The target was ribosomal RNA large subunit methyltransferase H from the PVC group of bacteria.

Target sequence: MKLLLIFLGKPKPPTTASVVDEYVTRLQRLGSCDVQILRPEKVDRRPPDAVKTAEGARILQVIRPDDWVAVCDENGKPVTTTSLVAVLRAAAEGSGTMTGKRRLVVVVGGALGLGHNVCHRADQVWALSGLTLAESVARIVLVEGLYRAMTVIKGHPYHNA

Starting minibinder sequence: HDFSRWEDMFDYLVRLVESERYEEMRRQFKAQFGPFSDWEDRYSTLRPLLKSYKESKKSGDKELADDLEQAARILLKNWWADLQEWRRSQ

A model of the two together, with the target as the first chain:
């Protein structure tokens, strides 16, 4: 199963962006990992909910009916190393709720977060932390966590979890 | 150094990066997370975060420095929890 990460907006700041890219590269060495950065809507002329809905429509155009979708939102279920390993194993095996799914898609919203239209489509909603995270922090937490979980799955010789 | 709390370790790592004592920071990280066979990859991820934190603080961008510090804290806390769980399973 292919892994797709969807981010809204420019990677900020440059150092945070390079860390995200480092983890994406490491993920790609262990399996598939694609990153798609979608253009955010302009914020300065519309209310936040209208911007989030328009951004959500762009995300939904990328999402396919046979995708398994996780969205990152602080009100979601807490994510742990164990829960990420379970999701990634199910994706690799095509088992459980992953039966018939072709991609695992993980969405991180822009500065305003994700609209209700995207969250409604999601198969799971993930809280990457118990704390509210800025978008740049969320991207780091996600990719580091996914990489660490993939090392457990691949039986990486330096991981003892 | 043997830390009983992850916060004490984080504070020490921040002081090390602010004083540019990177060799000591690496030694301290290895001493703590060495049981992970990928400790060096984890350290190579943490160091750019802490360095960017220092640079943002120096440039006066407090909001960015706080975001980077928080990201580093979350990473260290997750690694600390994994290490403690691993130790309990031995």

Every structure and every verdict on binding here came from computation, and none from measurement.

We began with N78H, in the binder's helix 4, and the mutant ranked far better than the starting design. Asn78 had only grazed the target's Arg148, whereas histidine lay against that arginine and hydrogen-bonded to it. A flat ring with a nitrogen able to accept a hydrogen bond plausibly suited the flat, donor-rich end of arginine. Elsewhere, the binder's Leu49 gained contact with the target's Val19, and its Gln70 with Leu133 and the backbone of Thr132. This mutant became the baseline.

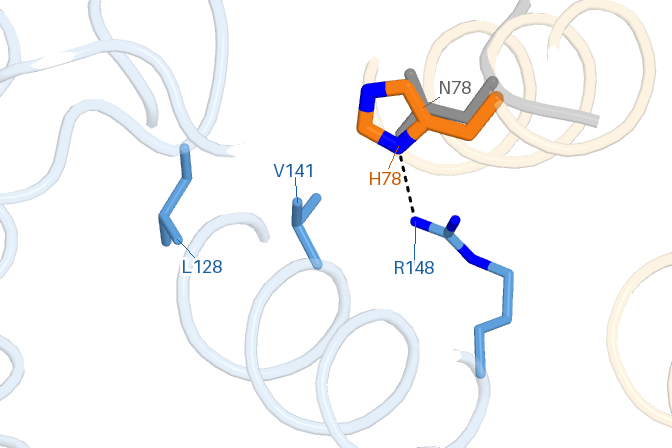
N78H, with the old side chain in gray, the new one in orange, and the target's Leu128, Val141 and Arg148 in blue. Dashes in these pictures mark polar contacts in a single prediction; the text follows the consensus of the predictions, so the two can differ.

P35V, in a binder loop, was predicted to be harmless but no help. Proline and valine both made a backbone-to-backbone hydrogen bond with the target's His159, and valine added contact with Tyr158. Since that bond used the main chain, the side chain may have mattered little. The baseline kept proline.

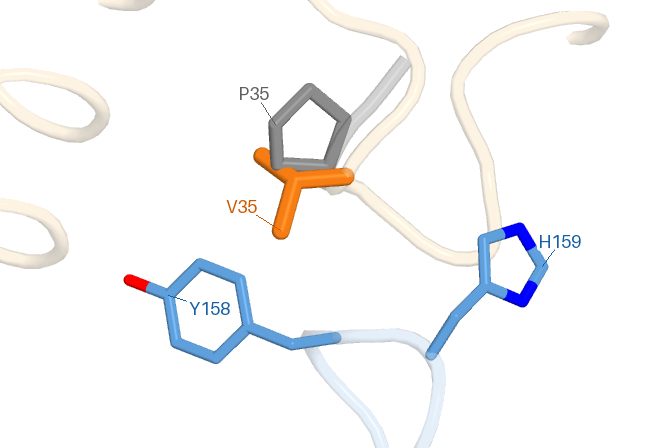
P35V beside the target's Tyr158 and His159.

With L75Q, in helix 4, the binder scored far below the baseline. Leu75 had rested against the target's Ile140 and Glu144, but the mutant could not be placed reliably on the target, so its contacts were unknown. A polar amide was probably a poor substitute for leucine next to the hydrophobic Ile140, and leucine stayed.

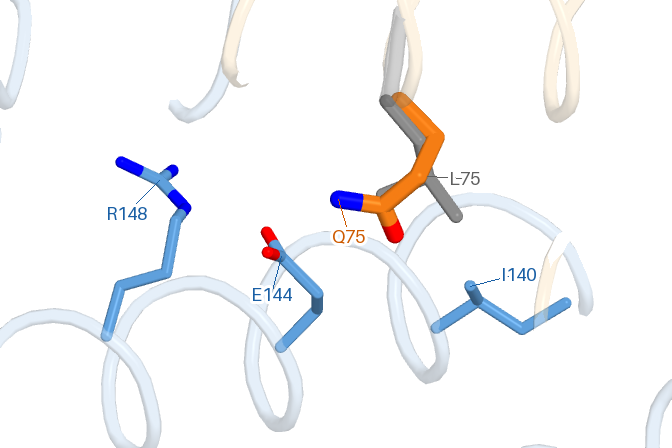
L75Q, with the mutant laid onto the earlier design's pose, near the target's Ile140, Glu144 and Arg148.

L64W, also in helix 4, ranked far worse than the baseline. Leucine had touched the target's Pro13, and so did tryptophan, so the contacts did not explain the drop. The bulky double ring may have been hard to accommodate, and it found no new partner. The mutation was dropped.

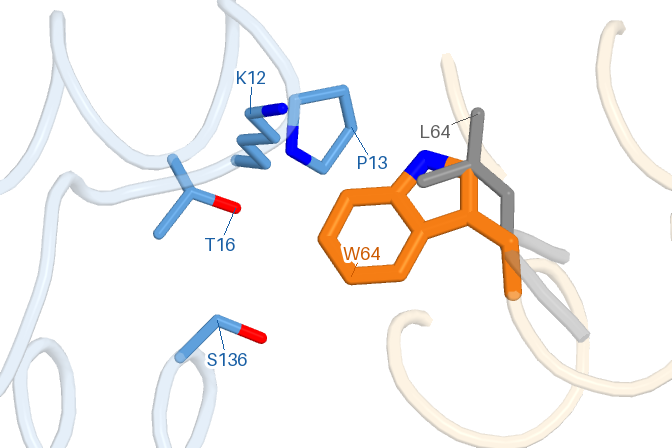
L64W among the target's Lys12, Pro13, Thr16 and Ser136.

Back in the binder's loop, F36T underperformed the baseline in silico. Phe36 had leaned on the target's Tyr158 while its backbone hydrogen-bonded to His159. Threonine kept the tyrosine contact but lost that bond. The binder's Ser37 gained contact with the target's Pro157 and its Arg42 a hydrogen bond to Tyr158, while its Asp82 lost one to Thr81. A small side chain perhaps braced the loop less well than the phenyl ring, which was retained.

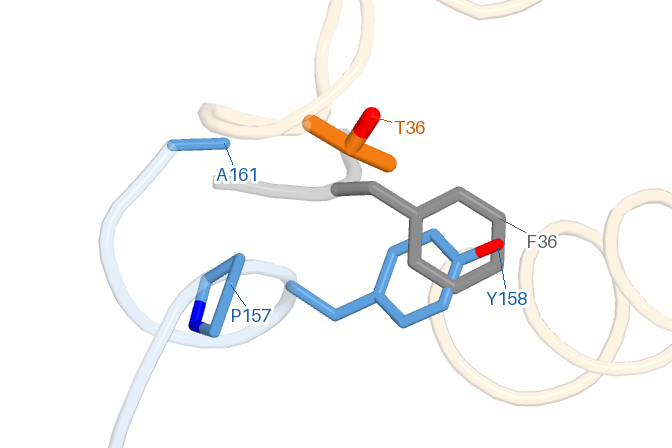
F36T with the target's Pro157, Tyr158 and Ala161.

At the same position, F36Q was predicted to be severely damaging. Glutamine held no lasting contact with the target, giving up both Tyr158 and the backbone bond to His159. A flexible, polar side chain presumably could not replace the meeting of two aromatic rings. The baseline stood.

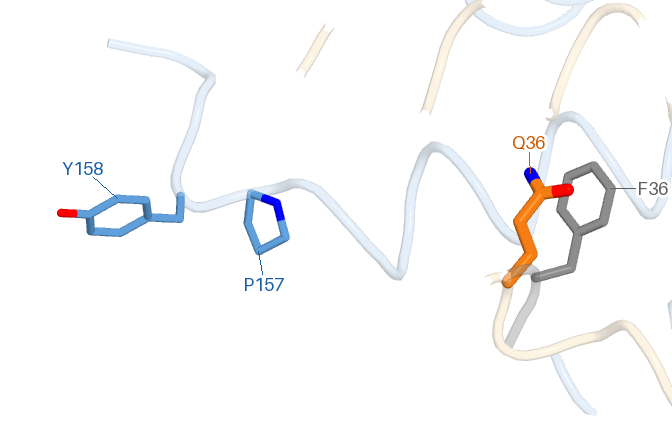
F36Q next to the target's Pro157 and Tyr158.

F36L scored far below the baseline as well. Leucine likewise failed to settle against the target, and the losses spread: the binder's Asp41 lost its backbone hydrogen bond to the target's Arg26, Thr45 its contact with Val19, and Leu75 its contact with Ile140. Hydrophobicity alone was apparently insufficient here, so Phe36 remained.

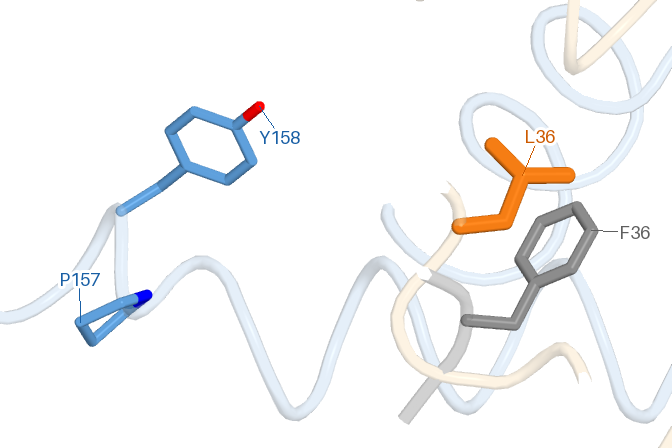
F36L alongside the target's Pro157 and Tyr158.

R42Q, in the binder's helix 3, was predicted to be very harmful. Arg42 sat near the target's Arg148, so removing a positive charge might have been expected to help. Yet both arginine and glutamine only brushed Arg148, and the one loss was the backbone hydrogen bond from the binder's Asp41 to the target's Arg26. These contacts hardly accounted for so large a fall. Arginine was kept.

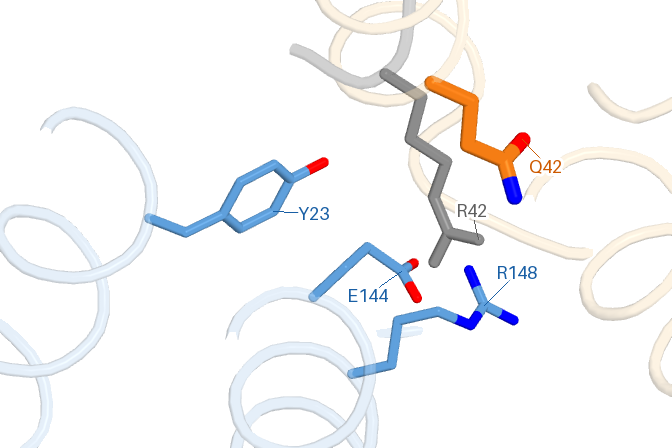
R42Q near the target's Tyr23, Glu144 and Arg148.

Returning to the loop, F36H ranked far worse than the baseline. Histidine made only glancing contact with the target's His159 and Asn160, preserving neither the Tyr158 contact nor the backbone bond. Taken together, the substitutions suggested that this site needed a ring both large and nonpolar, although they did not explain why threonine suffered least. Phenylalanine stayed again.

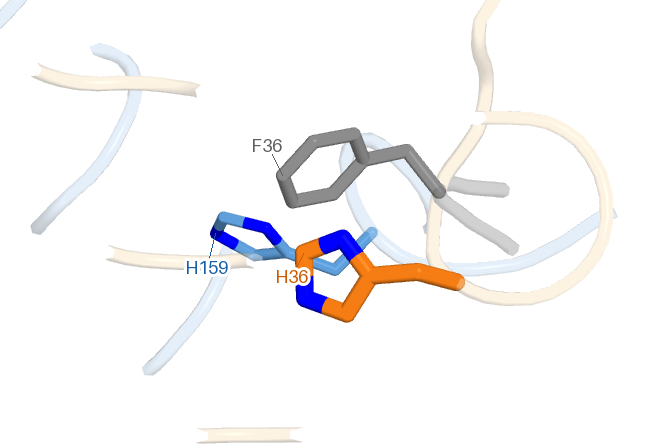
F36H and the target's His159, with the old binder laid onto the new pose.

L64Y, in helix 4, outperformed the baseline in silico. Where leucine had touched the target's Pro13, tyrosine lay against Lys12, Pro14 and Thr16 and hydrogen-bonded to the backbone of Thr15 and Thr16. The binder's Asp67 also gained a hydrogen bond to the target's Ser136, while its Ala71 lost contact with Val137. Given the tryptophan result, size alone seemed an unlikely cause. More probably, a slimmer ring tipped with a hydroxyl could reach the backbone at the start of this target helix. The mutant, carrying both N78H and L64Y, became the baseline.

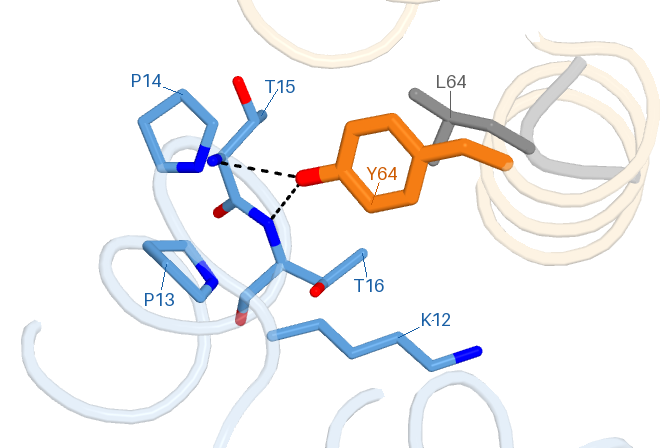
L64Y with the target's Lys12, Pro13, Pro14, Thr15 and Thr16.

W79H, further along helix 4, was predicted to be tolerated, ranking about level with the new baseline. Trp79 had pressed against the target's Glu144 and hydrogen-bonded to it, while histidine merely skimmed Glu144 and Tyr158. However, the binder's His78 picked up a hydrogen bond to Glu144, and its Thr45 reached the target's Glu22. In the binder's loop, Pro35 lost its bond to the target's His159, and Ser37 its bonds to His156 and Pro157. Gains and losses may have cancelled, and the baseline kept tryptophan.

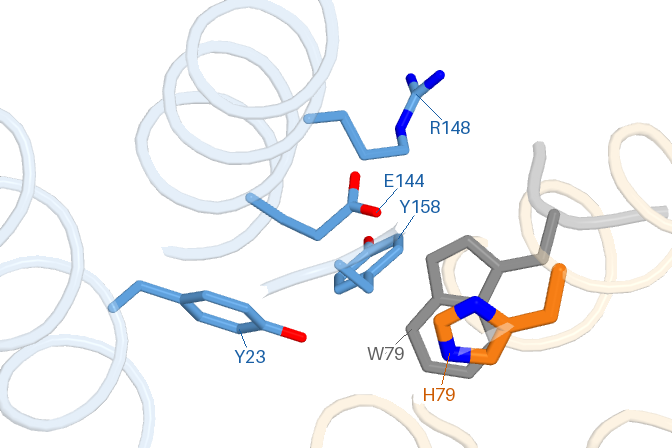
W79H among the target's Tyr23, Glu144, Arg148 and Tyr158.

L68M, in the same helix, ranked worse than the baseline. Both side chains touched the target's Thr15, but with methionine the binder's Leu49 lost contact with the target's Val19, Tyr64 with Thr16, and Leu75 with Ile140. The longer, more flexible chain may have unsettled the surrounding fit. Leucine was retained.

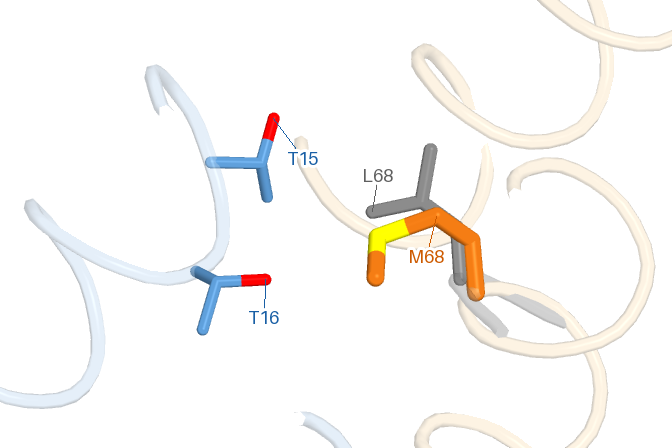
L68M beside the target's Thr15 and Thr16.

The mutant I74L, again in helix 4, scored below the baseline. Ile74 had sat against the target's Val141, and leucine kept that contact while adding Ser129 and Leu133. Touching more residues thus brought no predicted benefit, and the contacts left the decline unexplained. Isoleucine's branch close to the backbone may simply have fitted better, and it stayed.

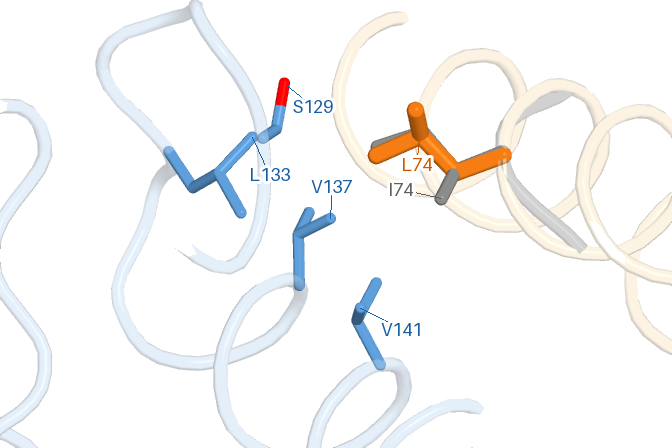
I74L with the target's Ser129, Leu133, Val137 and Val141.

I74M underperformed the baseline by a wide margin. Isoleucine's contact with the target's Val141 gave way to a complex too uncertain to interpret. Since leucine and methionine are both hydrophobic, the inference was that shape mattered on this patch. Ile74 remained.

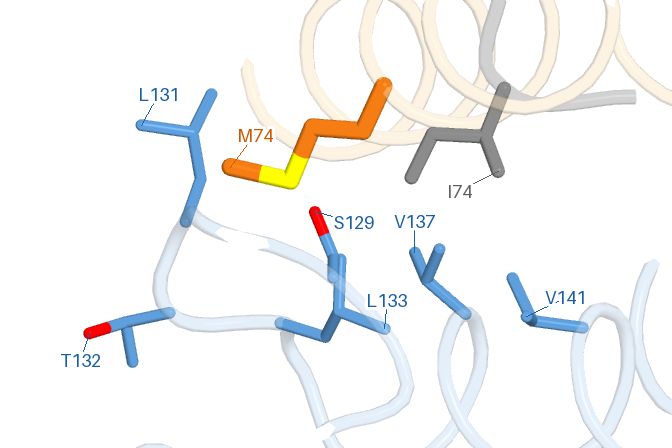
I74M amid the target's Ser129, Leu131, Thr132, Leu133, Val137 and Val141.

E63D, in helix 4, scored about the same as the baseline. Neither glutamate nor aspartate engaged the target consistently, although the binder's Thr45 lost contact with the target's Val19. Shortening a side chain outside the interface while keeping its charge probably changed little, and the mutation was not adopted.

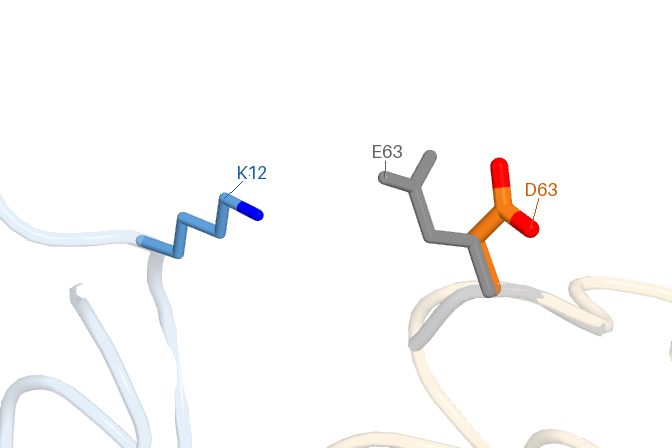
E63D near the target's Lys12.

The best design overall therefore carried just N78H and L64Y. It ranked far better than the starting design, and its interface was predicted with confidence.

Final sequence: HDFSRWEDMFDYLVRLVESERYEEMRRQFKAQFGPFSDWEDRYSTLRPLLKSYKESKKSGDKEYADDLEQAARILLKHWWADLQEWRRSQ

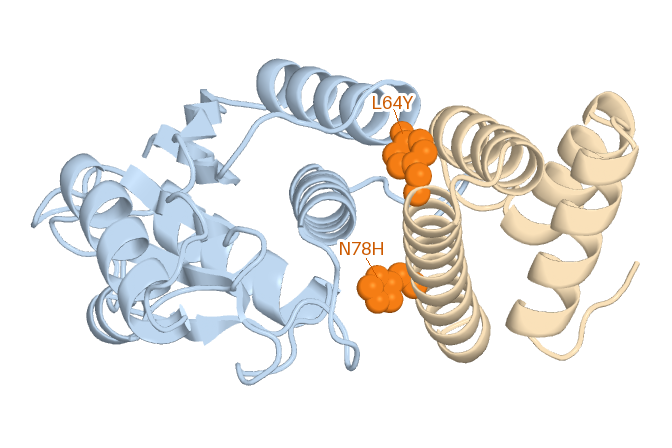
The whole final complex, with the target in pale blue, the binder in pale orange, and the side chains that differ from the start as orange spheres.

So what did this target want from a binder? Along helix 4, the predictions favored polar rings at either end of a hydrophobic middle. Tyr64 reached the backbone of the target's Thr15 and Thr16, and His78 hydrogen-bonded to its Arg148. Between them, branched hydrophobic side chains were preferred: Leu68 against the target's Thr15, Ile74 against Val141, and Leu75 against Ile140 and Glu144. In the binder's loop, the predictions favored Phe36 against the target's Tyr158, and in helix 3 they favored Arg42 over glutamine despite the like charge nearby.

The modelled interface also included salt bridges from the binder's Asp67 and Asp82 to the target's Lys12 and Arg148, and hydrogen bonds from its Ser44, Thr45 and Ser52 to Arg26, Tyr23 and Thr15, though none of these positions was varied. Binder positions 35, 63 and 79 each accepted the one substitution tried. The predictions argued against tryptophan at 64, methionine at 68 or 74, leucine at 74, glutamine at 42 or 75, and smaller or more polar replacements for Phe36.